# An antibody Fv interface with a DUF3846 protein

## The starting complex

The starting design was an antibody Fv modelled against a DUF3846 domain-containing protein from Enterobacteriaceae.

Target: MALLISADDRITRLSPLDLEGSRDNDGAFSLADMQQLVGGYIEAVKLNPVIVHENIRYCWLIINEEGKLLSLPVNKNATLLVKSVISPGDYIVGNALMLEETEFQ

Starting Fv: VH: EVQLQESGPSLVKPSQTLSLTCSVTGDSITNGSWNWIRKFPGNKLEYMGYISSSGRPHYNPSLESRISITRDTSKNQYYLQLNSVTTEDTATYFCARYRNFSDIWYWGQGTTLTVSS VL: QAVVTQESALTTSPGETVTLTCRSSTGAAADGHPINWVQEKPDHLFTGLIGGTSYRIPGVPARFSGSLIGDKAALTITGAQTEDEAIYFCALAYGGFVVFGGGTKLTVL

Predicted complex (target, then binder):
């Protein structure tokens, strides 16, 4: 199950099976659904090290590739969750989607 | 690691179209945002716009009527066109890559273009 | 339209602390819009220093720091060195594009 972390502080668990456009995509989110969830074109970041949250191993972070240029709001929850893989003082903006290994392509 | 190199003519006549090429090595132009920035005489910088990783352009509103940013993914190049130039378009033109996750800019070396009769 | 204002020139000496400021006419710096700082050295050599107002880009010397002071973004150089003589631009991401300040020429004597 993926983790959808909205910039308005909502955190939602989500499966590709919950989305009409991703049900037939071999357990992965479709590009169109990821774009809709982040509100634009995506940047896919491989998490190294992987992030374990509530016993789930997240391998990918999906964000709006233009988020900082568009001045999207800071995502405090996403920033905290990924702080082991970002530089001190860096931050995530806009909606963020954290995916298990098989949920991305 | 990523390298950007501007190329094109150094002189353009007023009312004509300025055309520049950015050649990219070290990464694909399908990754990140690919920008054009110019520096005027007197140290003023102007952000002109970018083409996204998916090929969608975005322009500074002050230039929107004159600017076009396009790409050729098979050549790993992206392009600037600026129509109806005047002597006020004389500047050093830079291509630049921006990565949103890292908040890092990678700049080219710049190419000086003069608009003169 | 946003106008971004910087000091035109500042002079410091090696070992001194100097602070460059960047102010947006819209107040966007104070409202959490990210401010980037870039250094230009001779022959158009641009190097990113600070992203997101306070994030020091990897590889940038620790003497460079970014902060918000009142309604201004600030670049502070603690213990300036002669190689820090350069032009420093701040950049504001606003409305889907970037607005640059006029640049501050820093002289280190």
């Amino acid at each position: 199950m993926a983790l959808l972390i909205s910039a308005d502080d909502r955190i939602t668990r989500l499966s590709p099976l919950d989305l009409e456009g991703s049900r037939d995509n071999d357990g992965a989110f479709s590009l169109a659904d990821m774009q809709q969830l982040v509100g634009g074109y995506i940047e896919a970041v491989k998490l190294n090290p992987v992030i374990v949250h509530e016993n789930i191993r997240y391998c990918w972070l999906i964000i709006n590739e233009e988020g900082k240029l568009l001045s999207l709001p800071v995502n405090k929850n996403a920033t905290l969750l990924v702080k082991s893989v970002i530089s001190p003082g860096d931050y995530i903006v806009g909606n963020a989607l954290m995916l298990e290994e098989t949920e991305f392509q | 690691e990523v390298q950007l190199q501007e190329s094109g003519p150094s002189l353009v006549k007023p009312s004509q179209t300025l055309s520049l090429t950015c050649s990219v090595t070290g990464d694909s132009i399908t990754n990140g945002s690919w920008n054009w920035i110019r520096k005027f005489p007197g140290n003023k910088l102007e952000y002109m716009g970018y083409i996204s990783s998916s090929g969608r352009p975005h322009y500074n509103p002050s230039l929107e009527s004159r600017i076009s940013i396009t790409r050729d993914t098979s050549k790993n190049q992206y392009y600037l066109q600026l129509n109806s130039v005047t002597t006020e378009d004389t500047a050093t033109y830079f291509c630049a890559r921006y990565r949103n996750f890292s908040d890092i800019w990678y700049w080219g070396q710049g190419t000086t273009l003069t608009v003169s009769s | 339209q946003a106008v971004v204002t910087q000091e035109s020139a500042l002079t410091t000496s090696p070992g001194e602390t100097v602070t460059l400021t960047c102010r947006s006419s819209t107040g966007a710096a104070a409202d959490g819009h990210p401010i980037n700082w870039v250094q230009e050295k001779p022959d158009h050599l641009f190097t990113g220093l600070i992203g997101g107002t306070s994030y020091r880009i990897p590889g940038v010397p620790a003497r460079f720091s970014g902060s918000l002071i009142g309604d201004k973004a600030a670049l502070t150089i603690t213990g300036a060195q002669t190689e820090d003589e350069a032009i420093y631009f701040c950049a504001l991401a606003y409305g889907g594009f970037v607005v640059f300040g006029g640049g501050t020429k820093l002289t280190v004597l």

Numbering is sequential along each chain. Binder residues are labelled VH or VL, and unlabelled residues belong to the target. All structures were predicted and every effect was judged by a computed interface score, with nothing measured in the laboratory.

In CDR-H3, VH Phe101 lay against a hydrophobic patch formed by Val45, Leu61, Ile63, Ile86 and Ile92, while VH Arg99 made a salt bridge with Glu43. CDR-H2 faced Tyr41, Glu65 and Glu66, and both chains gathered around the helical Leu69. The light chain also reached the loop from Ser87 to Tyr91.

## The Leu69 helix and neighbouring loops

The first design carried VL G96T, replacing a CDR-L3 glycine that grazed Leu69 and Leu70. It was predicted to impair binding severely, and the starting design remained the current lead. No reliable pose emerged, so contacts could not explain the result, although a branched side chain may have crowded the helix or strained the binder's loop.

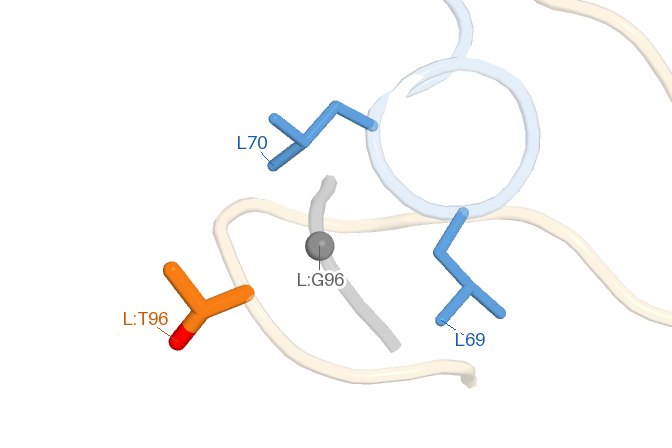
VL G96T is shown beside Leu69 and Leu70, with the old residue gray, the new one orange and target residues blue. Dashes in these pictures mark polar contacts in a single prediction; the text goes by what most predictions agree on, which may be fewer bonds.

VL P34Y/Y55H changed a proline resting on Tyr91 and a tyrosine that hydrogen-bonded to Ser87 and lay along Gly89 and Asp90. The calculation strongly favored this design, which became the current lead. VL Tyr34 contacted Lys68, Ser71 and Val93, with hydrogen bonds to Ser71 and the Leu72 backbone. VL His55 kept the Ser87 bond and reached Tyr91, while VL Gly96 gained a backbone-to-backbone bond with Leu69. Broader light-chain coverage probably helped, though neither change was tested alone.

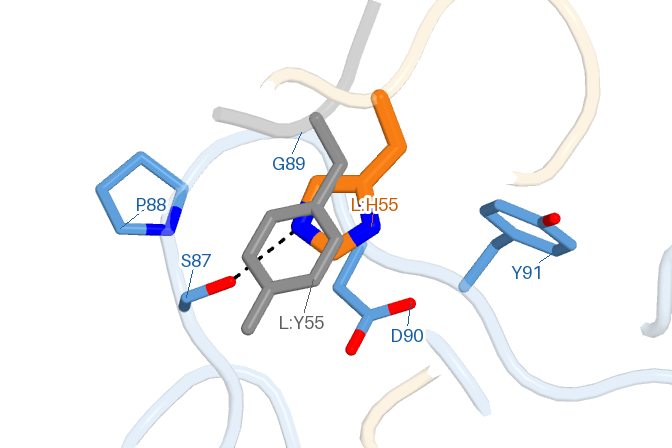
VL Y55H is shown with the target loop from Ser87 to Tyr91.

The next design combined VH S102G/D103T with VL Y34F/H55D. VH Ser102 had skimmed Asp90, and VH Asp103 had touched Lys68 and bonded to Tyr91 while lying near the like-charged Asp90; the VL residues held the contacts just described. The score was about level, and the current lead was kept. The Fv had, however, adopted a different pose, with VL Phe34 against Leu4, Thr12 and Leu14 and no steady contact for VH Thr103 or VL Asp55. The tie therefore said little about tolerance at the original site.

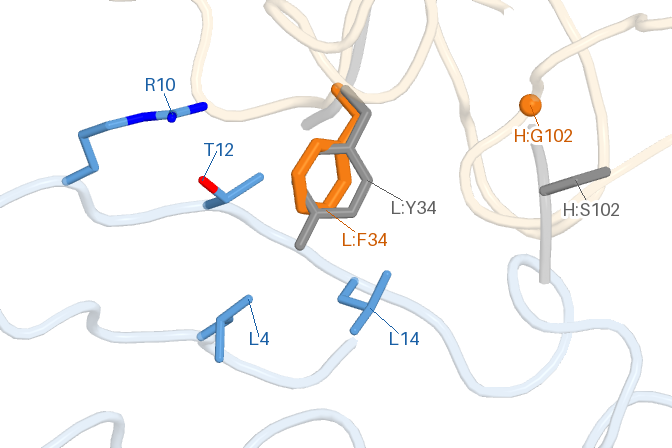
VL Y34F and VH S102G appear with Leu4, Arg10, Thr12 and Leu14, the old binder overlaid on the new pose.

VL V98L lengthened a CDR-L3 side chain that only just reached Leu69. The design was expected to be a stronger binder and became the current lead. VL Leu98 now packed against Leu69, suggesting that the extra carbon closed a gap between hydrophobic surfaces. Contacts also shifted elsewhere, with gains in CDR-H2 and VH Tyr98 leaving Leu69.

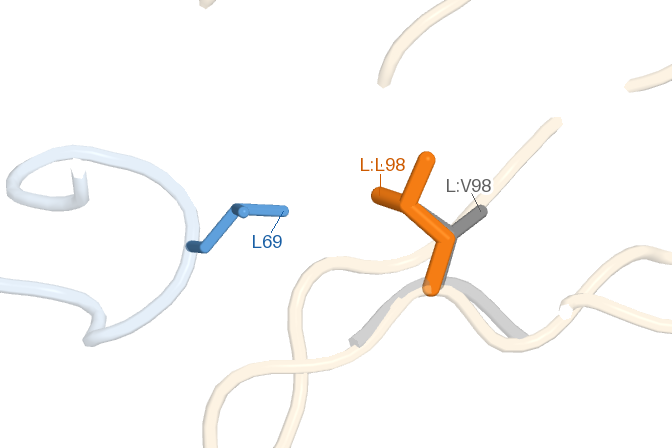
VL V98L is shown beside Leu69.

## The face around Tyr41, Glu43 and Glu65

VH S33L/N100A was introduced with VL A29V/F97N. VH Ser33 had brushed Glu65, while VH Asn100 had contacted Glu65 and bonded to the backbones of Asn64 and Lys68. VL Phe97 had grazed Leu69, and VL Ala29 had no steady partner. Superior by the score, this design became the current lead with all four changes. VH Leu33 lay against Glu65 and Glu66, VH Ala100 bonded through its backbone to Glu43 and Lys68, and VH Phe101 added Val85. Neither new VL residue engaged the target. Closer heavy-chain packing was a plausible cause, but no change was isolated.

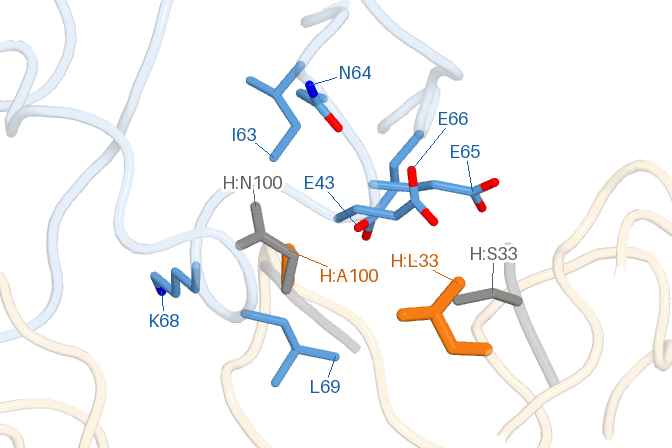
VH N100A and VH S33L are shown with Glu43, Asn64, Glu65, Glu66 and Lys68.

VH R56A shortened an arginine that lay against Tyr41 and hydrogen-bonded to it. Predicted binding was essentially unchanged, and the change was not retained. VH Ala56 still touched Tyr41, so the hydrogen bond appeared dispensable, or was offset by bonds gained elsewhere.

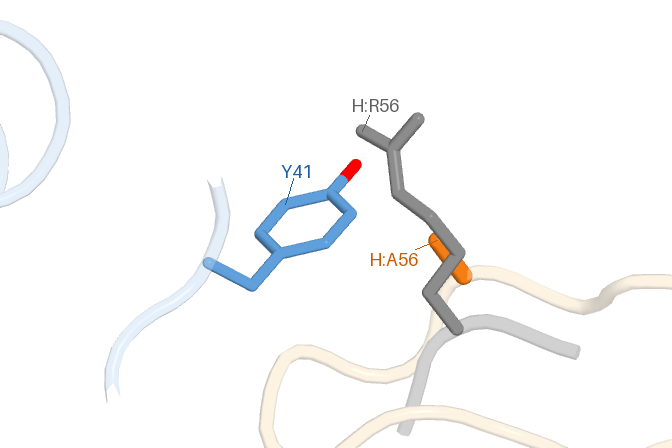
VH R56A is shown beside Tyr41.

VH R99H/A100K altered an arginine by now only marginally in contact with Glu43, and the alanine that touched Glu65 and bonded to Glu43 and Lys68. The calculation strongly disfavored the pair. VH Lys100 formed a salt bridge with Glu43 but lacked the backbone bond to it, VH His99 had no steady contact, and VH Leu33 shifted from Glu65 and Glu66 to Leu69. The long lysine may have disturbed the fit more than its charge could repay.

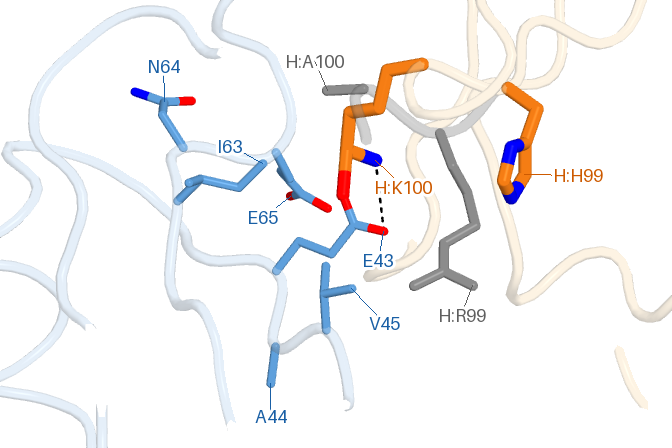
VH R99H/A100K is shown with Glu43 to Val45 and Ile63 to Glu65.

VH R56L was paired with VL Y34D, replacing the arginine on Tyr41 and a tyrosine that now contacted Lys68, Leu69 and Ser71. This design was expected to be a weaker binder and was set aside. VH Leu56 stayed on Tyr41, while VL Asp34 kept Lys68 and the backbone bond to Ser71 but lost Leu69. Since alanine had been tolerated at VH 56, loss of the aromatic ring was the likelier cause, though unproven.

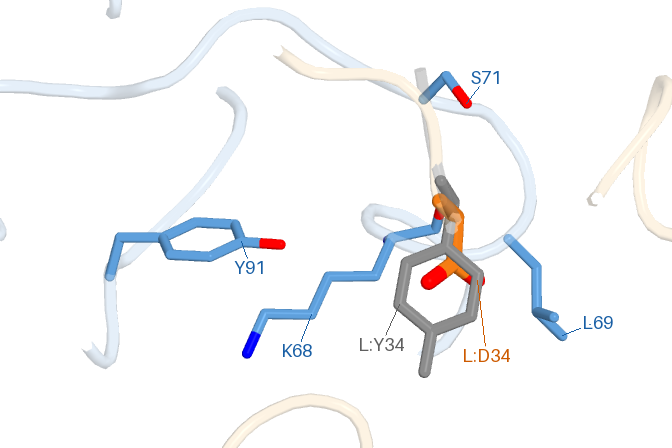
VL Y34D is shown with Lys68, Leu69, Ser71 and Tyr91.

## The hydrophobic patch

VH R99N/F101L was combined with VL H33A/H55F. VH Phe101 had covered the hydrophobic patch and VL His55 had bonded to Ser87 and Asp90, whereas VH Arg99 and VL His33 only skimmed Glu43 and Ser71, respectively. The design was far inferior to the current lead by the score. VH Leu101 reached only Val45, Ile63 and Ile86, and VL Phe55 lay on the target loop without hydrogen bonds. These losses probably outweighed a new bond from VH Asn99 to Glu43.

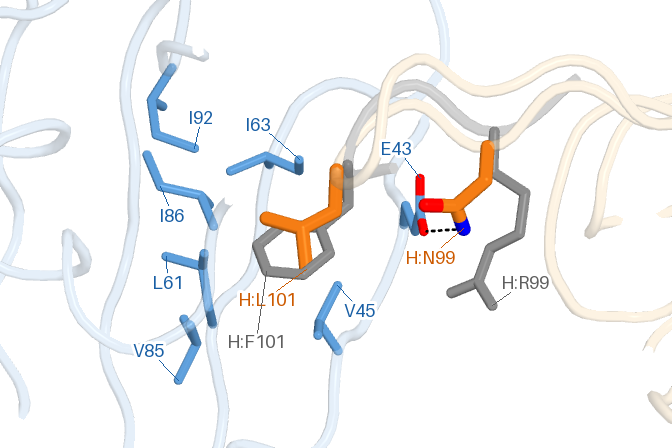
VH R99N/F101L is shown with Glu43, Val45, Leu61, Ile63, Val85, Ile86 and Ile92.

Another design joined VH G32Y/F101S to VL Y34H/L98M. It altered a glycine grazing Glu65, the phenylalanine on the patch, the tyrosine beside Lys68 and Leu69, and the leucine on Leu69. Together the changes were predicted to impair binding. VH Ser101 bonded to Glu43 but left the patch uncovered, and VH Tyr32 also met Glu43. VL His34 touched Lys68 and bonded to Tyr91, while VL Met98 stayed on Leu69. Polar contacts seemed a poor substitute for buried hydrophobic surface.

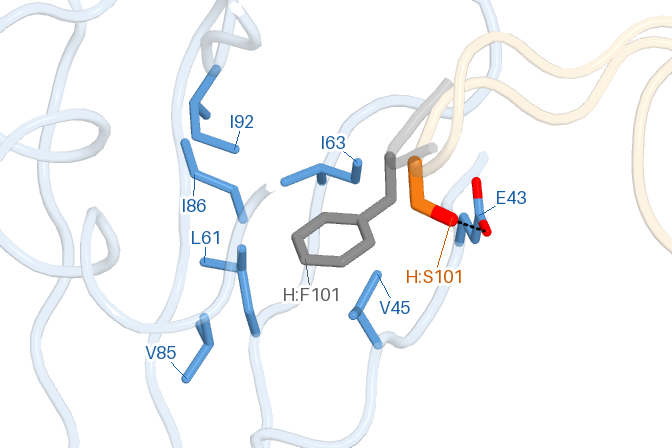
VH F101S is shown with Glu43 and the hydrophobic residues around Val45 and Ile86.

## CDR-L3 and the helix flank

VL G95A added a methyl group to a glycine lightly touching Leu69 and Leu70. The calculation was indifferent, and the current lead stood. VL Ala95 merely brushed Leu70, suggesting room for a small side chain but little to gain from it.

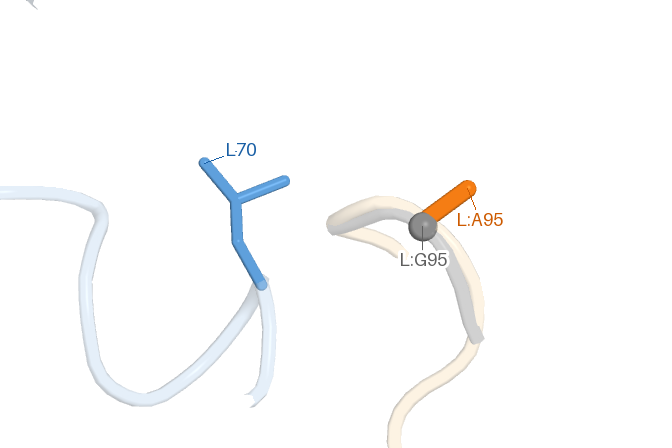
VL G95A is shown beside Leu70.

VL H33Y/Y34Q/A93L/L98V changed a histidine at the edge of Ser71, the tyrosine on Lys68 and Leu69, and an alanine and a leucine that both touched Leu69. The result was inferior by the score. VL Tyr33 packed against Ser71 and VL Leu93 against Lys68 and Leu69, but VL Gln34 and VL Val98 both lost Leu69. Returning VL 98 to valine probably contributed, given the earlier single change there.

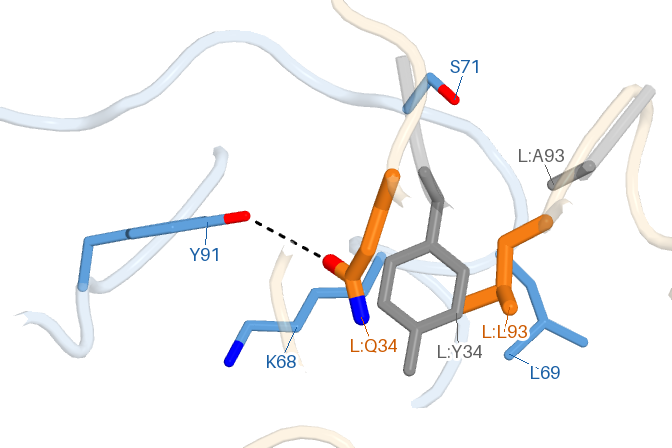
VL Y34Q/A93L is shown with Lys68, Leu69, Ser71 and Tyr91.

VH Y50D/S54I/R56V came with VL G96D. VH Tyr50 had packed against and bonded to Glu66, VH Ser54 and VH Arg56 had bordered Tyr41, and VL Gly96 had made the backbone bond to Leu69. This design was expected to be a much weaker binder. VH Ile54 and VH Val56 both touched Tyr41, but VH Asp50 lost its partner, and VL Asp96 lay near Glu66 without the Leu69 bond. Charge repulsion and loss of the glycine were both plausible causes, the latter consistent with VL G96T.

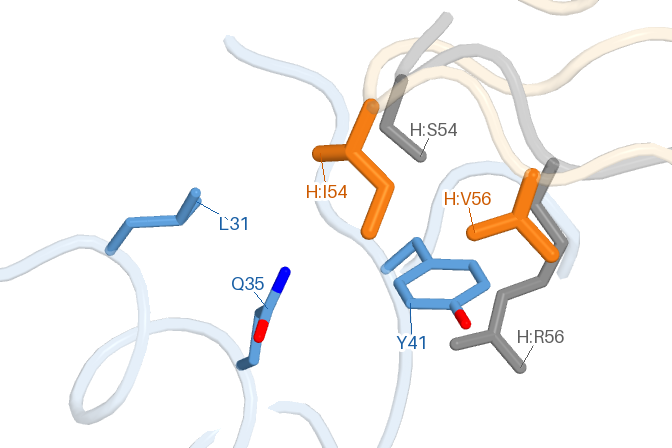
VH S54I/R56V is shown with Leu31, Gln35 and Tyr41.

VH L33S/W34L was tested with VL G95N/L98V. VH Leu33 had covered Glu65 and Glu66, and VL Leu98 had touched Leu69; VL Gly95 had grazed the helix, and VH Trp34 had no steady contact. The calculation disfavored the combination. VH Ser33 and VL Val98 scarcely reached the target, and the other new residues did not engage it. The two reversions probably cost packing, although replacing the tryptophan might also have unsettled the VH fold.

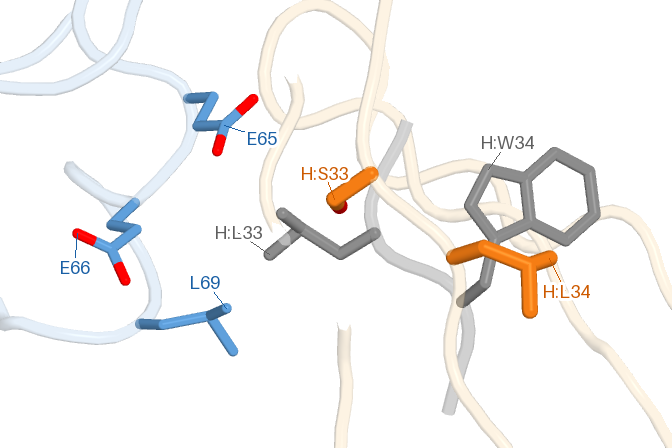
VH L33S/W34L is shown with Glu65, Glu66 and Leu69.

## The patch and its rim

VH F101R and VL G52R replaced the phenylalanine on the patch and a glycine that brushed Tyr91. The pair was predicted to impair binding greatly. VH Arg101 kept the backbone bond to Glu43 but touched only Val45 within the patch, while VL Arg52 rested on Tyr91. A charged group was probably ill suited to this nonpolar surface, though the VL change may have shared the cost.

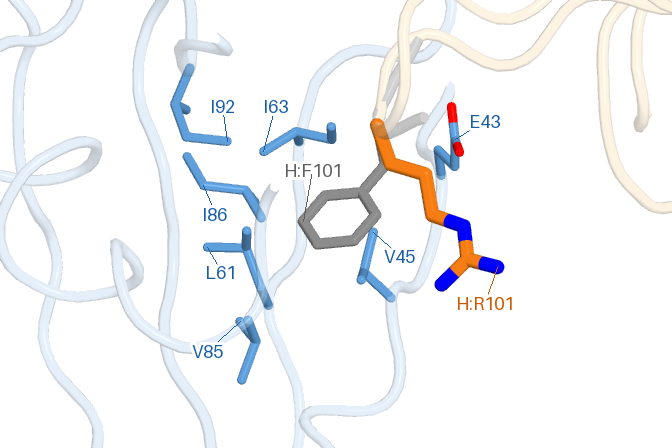
VH F101R is shown with Glu43, Val45, Leu61, Ile63, Val85, Ile86 and Ile92.

VH L33F/Y50D/F101L was combined with VL P58L. The old residues had contacted, in order, Glu65 and Glu66, Glu66 alone, the patch, and Ser87. By the score, the design was inferior to the current lead. VH Phe33 extended to Leu69, but VH Asp50 sat near the like-charged Glu66, VH Leu101 packed only against Val45 and Ile86, and VL Leu58 lost contact. Repulsion and thinner coverage of the patch probably outweighed the added packing.

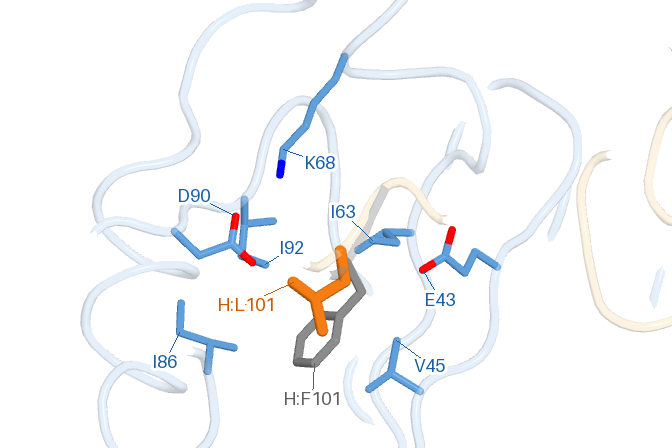
VH F101L is shown with Glu43, Val45, Ile63, Lys68, Ile86, Asp90 and Ile92.

## The interface as a whole

The best design carried VH S33L/N100A and VL A29V/P34Y/Y55H/F97N/V98L. It was expected to be a much stronger binder than the starting Fv, and its interface was predicted with confidence.

Final Fv: VH: EVQLQESGPSLVKPSQTLSLTCSVTGDSITNGLWNWIRKFPGNKLEYMGYISSSGRPHYNPSLESRISITRDTSKNQYYLQLNSVTTEDTATYFCARYRAFSDIWYWGQGTTLTVSS VL: QAVVTQESALTTSPGETVTLTCRSSTGAVADGHYINWVQEKPDHLFTGLIGGTSHRIPGVPARFSGSLIGDKAALTITGAQTEDEAIYFCALAYGGNLVFGGGTKLTVL

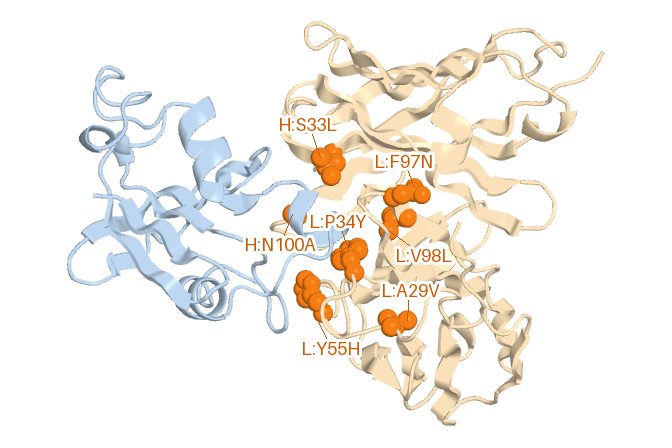
The final complex is shown with the target pale blue, the binder pale orange and side chains differing from the start as orange spheres.

The predictions favored a binder that covered both the hydrophobic patch and the Leu69 helix. Phenylalanine at VH 101 covered the patch most fully; designs with leucine, serine or arginine there all fared worse, although each carried other changes. At the helix, single changes supported leucine over valine at VL 98 and glycine over threonine at VL 96.

Evidence from combined changes favored tyrosine at VL 34 against Lys68 and Leu69, a hydrogen-bonding histidine at VL 55 beside Ser87 and Asp90, and leucine at VH 33 with tyrosine at VH 50 along Glu65 and Glu66. It also favored a small residue at VH 100, bonding through its backbone. VH 56 and VL 95 each tolerated alanine.

The calculations argued against aspartate near Glu66, a long side chain at VH 100 and polar or charged residues on the patch. New salt bridges to the target's glutamates did not rescue designs that had lost close packing.